# Fitting a nanobody around a loop arginine

An arginine sits in a loop between helical stretches of the target, a PBP domain-containing protein from Ectothiorhodospira. This tutorial ranks mutants of a 121-residue nanobody against the surface around it. All structures and binding effects here are computed rather than measured, so they may be mistaken.

Target sequence: MEGNDRFFRELKAAGRACLLLATLFVAPSVNAAPPPVVIAHESLPDNAITLPMLRAIFSMRLQSLQGERLTVFVLDSRHPDHEAFSKEVLGVFPYQLQNAWNRVIFSGTGRGPVTVESSQEMLRRVSQTPGGVGYVTGPVDHPGVRVISMEAGR

Starting nanobody: EVQLVESGGGLVQPGGSLRLSCAASGFTLSSSDEIGWVRRAPGKGEELVAYLLVRDGITDYADSVKGRFTISADISKNTAYLQMNSLRVEDTAVYYCAKFSDPMDAEFAHWGQGTLVTVSS

Here is the predicted structure of the unmutated complex.
Amino acid sequence: MEGNDRFFRELKAAGRACLLLATLFVAPSVNAAPPPVVIAHESLPDNAITLPMLRAIFSMRLQSLQGERLTVFVLDSRHPDHEAFSKEVLGVFPYQLQNAWNRVIFSGTGRGPVTVESSQEMLRRVSQTPGGVGYVTGPVDHPGVRVISMEAGR
Amino acid sequence: EVQLVESGGGLVQPGGSLRLSCAASGFTLSSSDEIGWVRRAPGKGEELVAYLLVRDGITDYADSVKGRFTISADISKNTAYLQMNSLRVEDTAVYYCAKFSDPMDAEFAHWGQGTLVTVSS
């Protein structure tokens, strides 16, 4: 994938004019912040999770794991971090998750996820909830919260 | 075309057992599949009672059936199963086998026509 330098390639034709473009775009376009990661309460097993398993968890089809009831925390569907998690980690659009949740909720046979208002609240709620699972964009430094490793190769 | 055909339902006394089968056709069960059993009692909505993520062997069960029902799949026979033990009157329902689709799919499950389980004295 050679597209990561796409910005520089387009600037080649402009010569040194990229200095002005770089000052306009470098800071706001540098989204080198940590990728979205799955977080869990420290009581959950520290096993790697596959992408299908993660999708089952966040679509609410899998509501317990190894005997432990899961509590899934999500941000509002319009929140940028939710969009990033959905697309970059789960490989789905936010509306697809909403449709899956609506089916579980409307059937009366399961619970939808718990919506939180911010990443700070996400960390707090996951740290306080045995079986809690969520996600954040950015480094995780919070007592009682563990980053869940993803199994490669799906 | 994708088809799921449930069988094994019937009339059974409380405390009895039944084994439901779900024969798949039009596709081959694979390690990437998610299989579930959904039941619908008269006048009630759908309840996902058992779930299997084939690749990882991960199962989940509704609290109402946990410890009594066991989901499994035999990929070589293209068939999924629901072993139901210690049946109760409350388990009376039409049971559907479901193949869950990727969340990117607008349809999240493909269902069969169902098999009736009646638990009564």

Each mutant is compared with the parent sequence, meaning the best design so far. Edits are always in the binder, and numbering runs sequentially along each chain, not by an antibody scheme.

## Position 104 in CDR3 and position 34 in CDR1

Does M104R, in CDR3, hurt or help binding? It is predicted to help, and it joins the parent sequence. The starting design has no reliable placement on the target, whereas this mutant settles with Arg104 grazing the target's Gly91 and Gln96. Such light contact explains little, so the benefit may come from removing a greasy methionine.

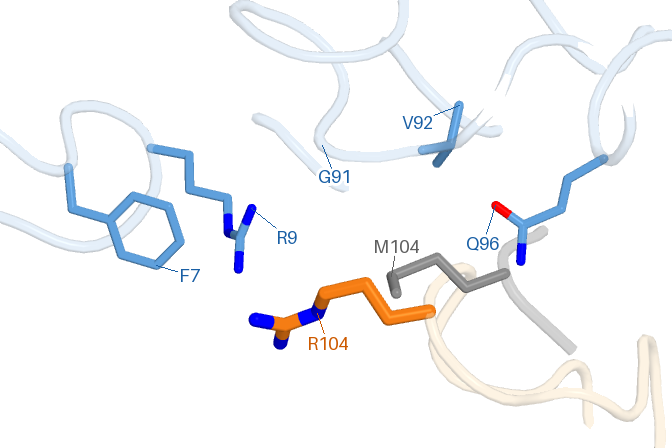
M104R, with the old side chain in gray, the new one in orange, and target residues including Gly91, Val92 and Gln96 in blue. Here and below, any dashes link polar atoms that lie close in one sampled model; the text goes by what most predictions agree on, which may be fewer bonds.

Does binding drop with E34H, in CDR1? Yes, predicted binding drops steeply. The binder's Glu34 forms a salt bridge with the target's loop arginine, Arg61. Histidine cannot supply the negative charge, which may be why the mutant finds no convincing position.

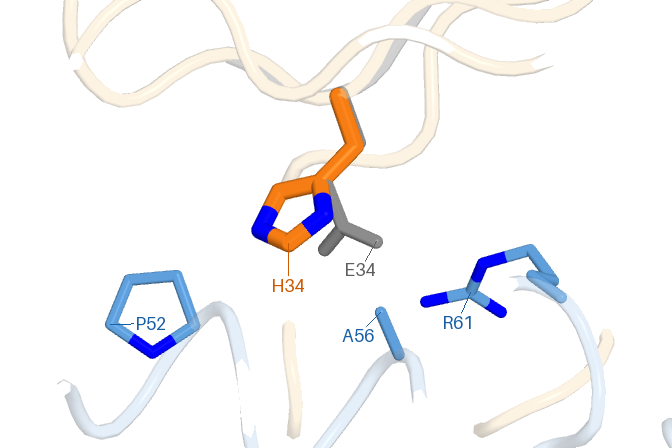
E34H laid onto the parent's pose, beside target Pro52, Ala56 and Arg61.

Does R104A make a stronger binder, a weaker one, or no change? No change is predicted, so Arg104 stays. Alanine brushes the target's Gly91 and Gln96 as arginine does, along with Val92. Arginine's length and charge therefore seem dispensable.

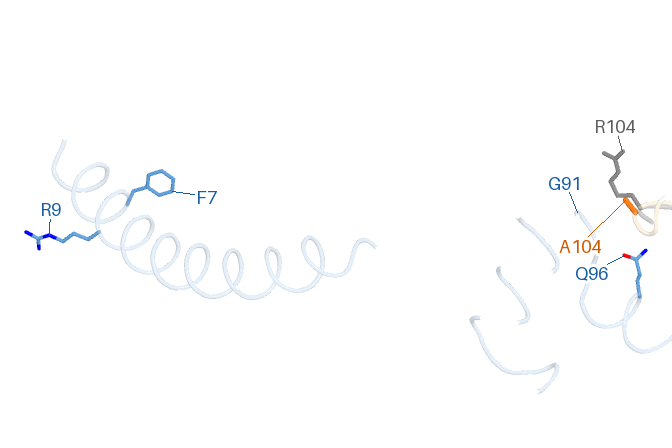
R104A near target Gly91 and Gln96.

Would you call R104L a gain or a loss? In the prediction, a loss. Arginine's faint contacts with target Gly91 and Gln96 give way to an uncertain placement of the whole binder. Leucine resembles the original methionine, suggesting that large hydrophobic side chains suit this spot poorly.

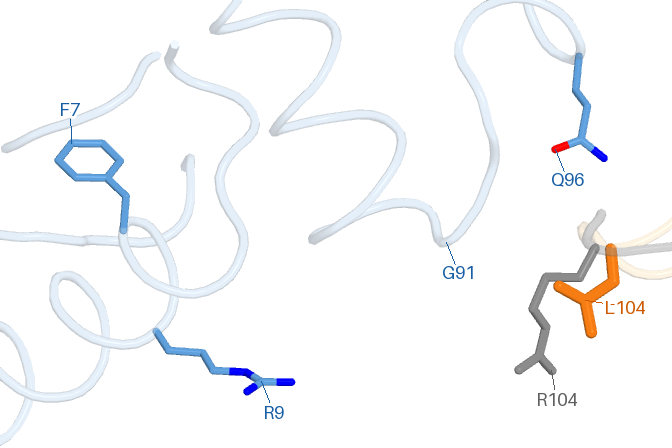
R104L with target Phe7, Arg9, Gly91 and Gln96.

Which way does binding move with E34T? Far downward, as modelled, with no dependable pose remaining. Threonine is polar, but it is short and uncharged and cannot replace the salt bridge to target Arg61. Both replacements of Glu34 point to the value of that charge pair.

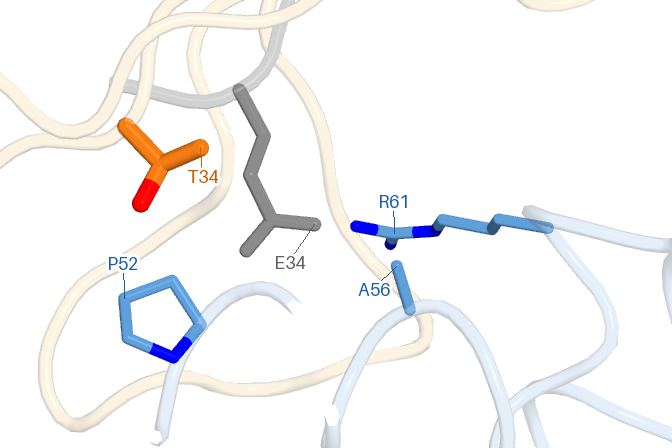
E34T beside target Pro52, Ala56 and Arg61.

## CDR2 and CDR3 around the target's Arg61 and Leu62

Is binding worse or better with I58F, in CDR2? It is predicted to be worse. The binder's Ile58 rests against a hydrophobic patch of target Met53, Leu62 and Leu65, while the mutant cannot be placed with confidence. Phenylalanine is also hydrophobic, so its broad, rigid ring may simply be a poor fit.

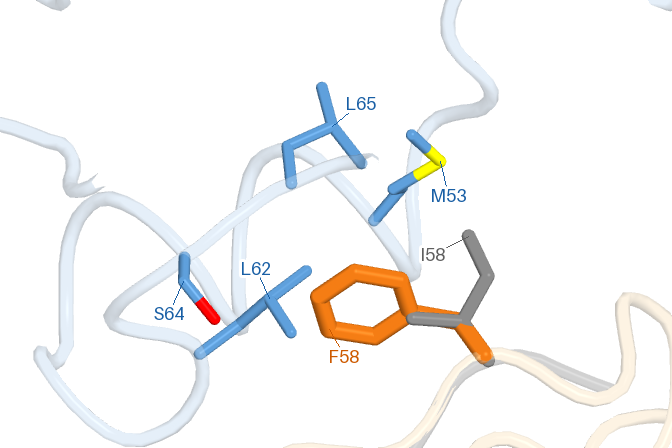
I58F laid onto the parent's pose, with target Met53, Leu62 and Leu65.

Does F100P, in CDR3, help or hurt? It helps predicted binding greatly and is carried forward. Phe100 lies against target Arg61, which proline hardly reaches. Elsewhere, the binder's Ala106 gains a backbone hydrogen bond to Arg61 and contact with target Gln96, and its Glu107 meets target Asn99, although its Phe108 leaves target Arg103. Removing the bulky ring plausibly lets the rest of CDR3 sit better.

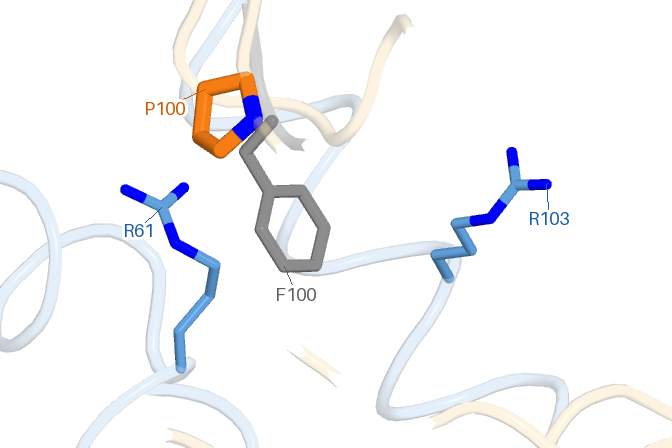
F100P beside target Arg61 and Arg103.

Does binding fall with Y51L, in CDR2? No, it is predicted to climb, and Leu51 enters the parent sequence. Tyrosine contacts target Ala56, Arg61 and Leu62, and leucine keeps the latter two. The binder's Asp60 gains contact with target Gln63, while its Leu53 loses target Pro52 and its Ile58 loses target Leu62 and Leu65. This mixed exchange does not clearly explain the gain, though a smaller hydrophobic side chain may fit more comfortably.

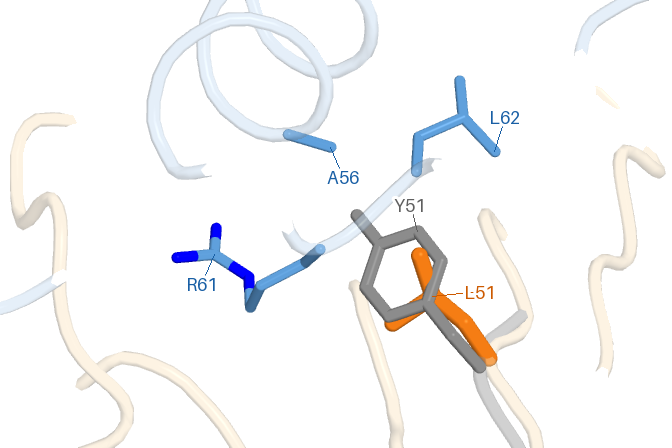
Y51L with target Ala56, Arg61 and Leu62.

## CDR3 along the target's helices

Is the E107Y mutant stronger, weaker or unchanged? It is predicted to be a much weaker binder. Glu107 lies against target Asn99 and Ala100 and forms a salt bridge with target Arg103. Tyrosine only skims target Arg61 and Gln96. A new contact between binder Leu53 and target Ala56 apparently cannot offset the lost packing and charge pair.

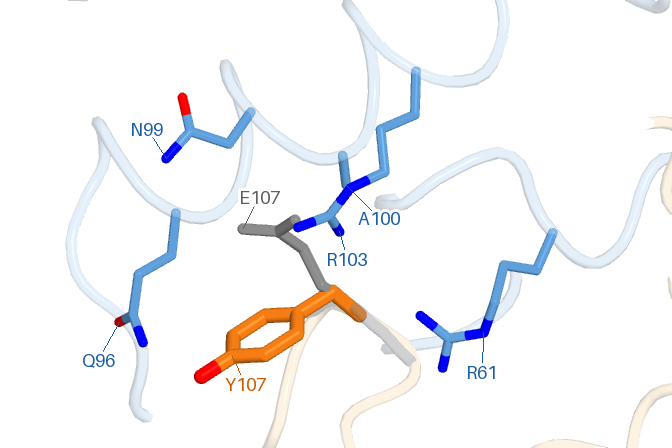
E107Y among target Arg61, Gln96, Asn99, Ala100 and Arg103.

Is F108V, one position along, a gain or a loss? A large predicted loss. Phe108 presses against target Arg61, whereas valine scarcely reaches Arg61 or Arg103. The binder's Ala106 also loses target Gln96 and Leu97, and its Asp60 loses target Gln63. Aromatic rings make good partners for arginine, and this one may also brace its own loop.

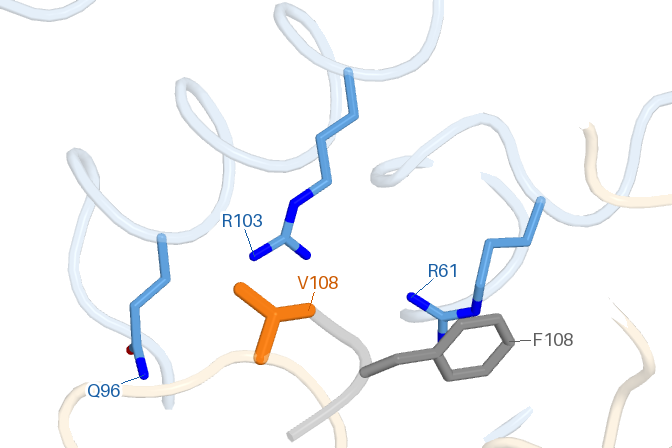
F108V, with the old binder laid onto the new pose, near target Arg61, Gln96 and Arg103.

In which direction does R104E move binding? Predicted binding stays about flat, and arginine is retained. In the current parent sequence, Arg104 leans on target Arg55, while glutamate instead makes a backbone hydrogen bond to target Gln96. Even reversing the charge seems to matter little here.

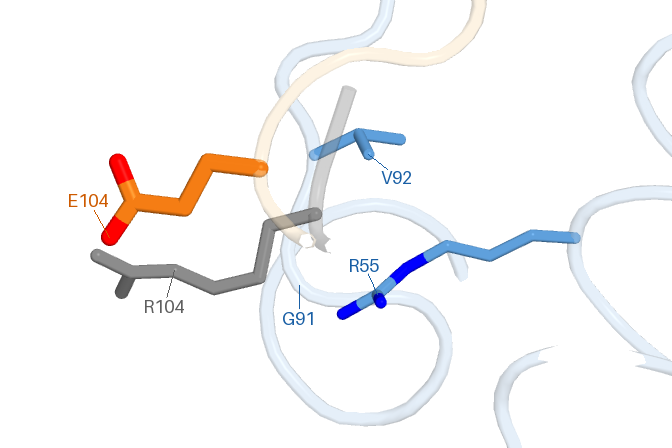
R104E near target Arg55, Gly91 and Val92.

## Position 51 in CDR2 and position 32 in CDR1

Is binding better or worse with L51D? Far worse, by prediction. Leu51 nestles against target Arg61 and Leu62, but the aspartate mutant has no trustworthy pose. An acid near arginine can look attractive, yet this position probably needs nonpolar surface against the leucine and the arginine's carbon chain.

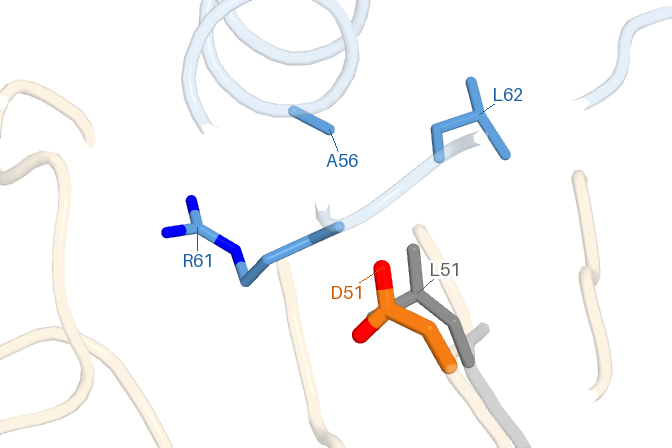
L51D beside target Ala56, Arg61 and Leu62.

Does S32D, in CDR1, hurt or help? It hurts modelled binding. Ser32 has no consistent target contact, and aspartate only grazes target Pro52. The binder's Ile58 regains target Leu62 and Leu65, but its Asp56 and Asp60 lose their packing against target Thr50 and Gln63, respectively. The cost may be indirect, through a shift in how CDR2 sits.

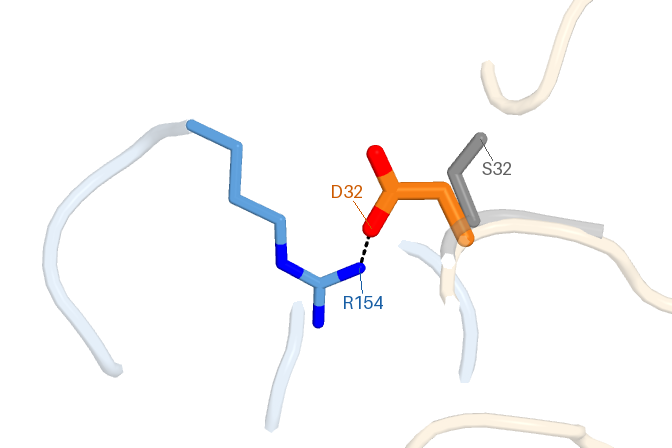
S32D shown with target Arg154.

## CDR3 from position 100 to 105

Where does R104N belong: stronger, weaker or unchanged? About unchanged in the prediction, so Arg104 remains. Like glutamate, asparagine trades contact with target Arg55 for a backbone hydrogen bond to target Gln96. The binder's Glu46 loses a backbone hydrogen bond to target Thr109, and its Asp60 loses packing against target Gln63, without evident net cost.

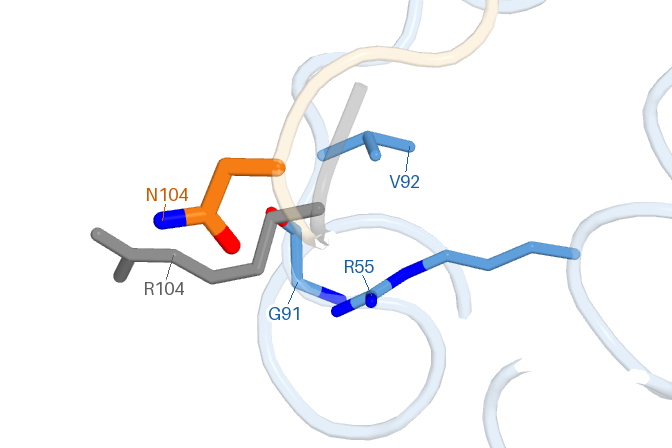
R104N near target Arg55, Gly91 and Val92.

Would you expect a gain or a loss from P100L? The prediction is a gain, and Leu100 is kept. Both proline and leucine make only glancing contact with target Arg61, so contacts do not explain the result. Leucine may free the backbone from proline's constraint without restoring phenylalanine's bulk.

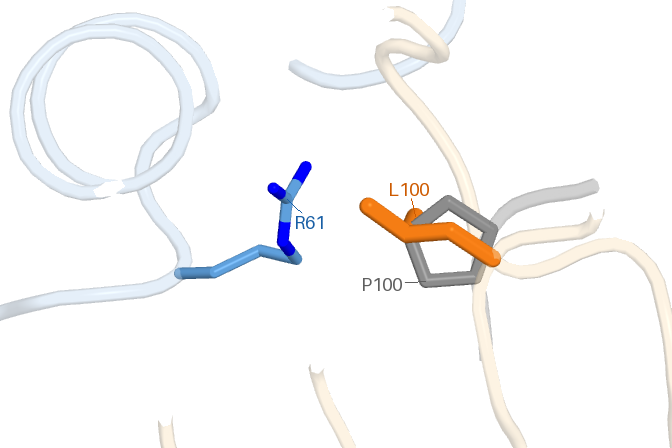
P100L beside target Arg61.

Which way does binding go with D105E? Essentially nowhere, as computed, so Asp105 stays. Aspartate brushes target Arg61, and the longer glutamate brushes target Val92 and Gln96. The binder's Glu34 adds packing against Arg61, while its Arg104 swaps target Arg55 for a backbone hydrogen bond to Gln96. These shifts appear to balance.

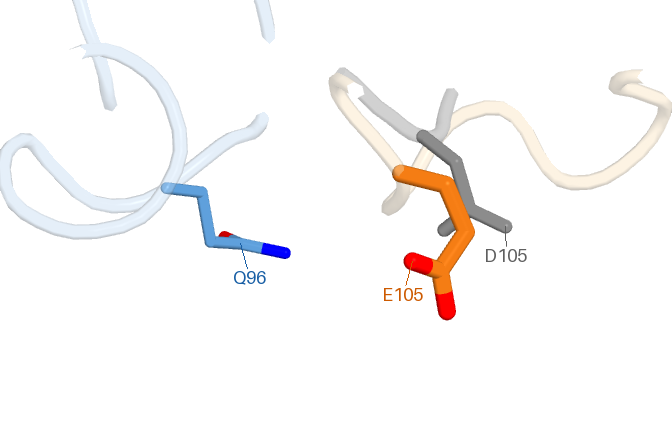
D105E beside target Gln96.

## The whole interface

The best design overall carries Y51L, F100L and M104R. Its predicted binding is far better than the start's, and its interface is modelled with confidence.

Final nanobody: EVQLVESGGGLVQPGGSLRLSCAASGFTLSSSDEIGWVRRAPGKGEELVALLLVRDGITDYADSVKGRFTISADISKNTAYLQMNSLRVEDTAVYYCAKLSDPRDAEFAHWGQGTLVTVSS

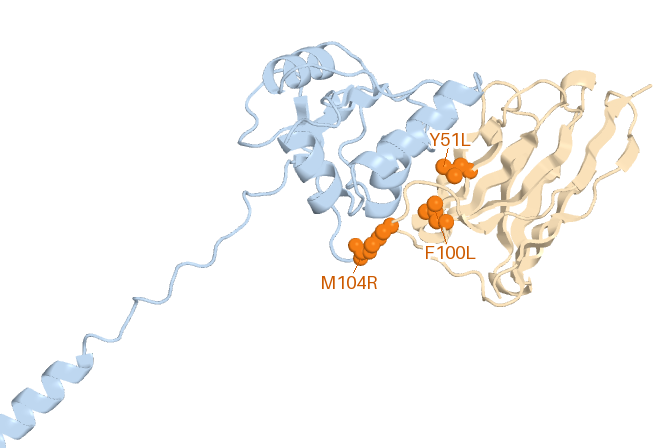
The final complex, with the target pale blue, the binder pale orange, and the side chains changed by Y51L, F100L and M104R as orange spheres.

The predictions favor a binder that surrounds the target's Arg61 with an acid at position 34, a medium-sized hydrophobic side chain at 51, an aromatic ring at 108 and a backbone hydrogen bond from Ala106. They also favor the binder's Glu107 against the helix bearing target Asn99 and Arg103, and its Ile58 against target Met53 and Leu62. At binder position 100, leucine is preferred to proline, and proline to phenylalanine.

The binder's Glu46, Asp56 and Asp63 form modelled salt bridges with target Arg103, Arg154 and Arg69, respectively, though no edit tests them. Binder position 104 accepts small, polar or charged residues, and 105 takes either acid.

The predictions argue against giving up the binder's glutamates at 34 and 107, shrinking 108 to valine, or placing aspartate at 32 or 51, phenylalanine at 58, or a large greasy side chain at 104.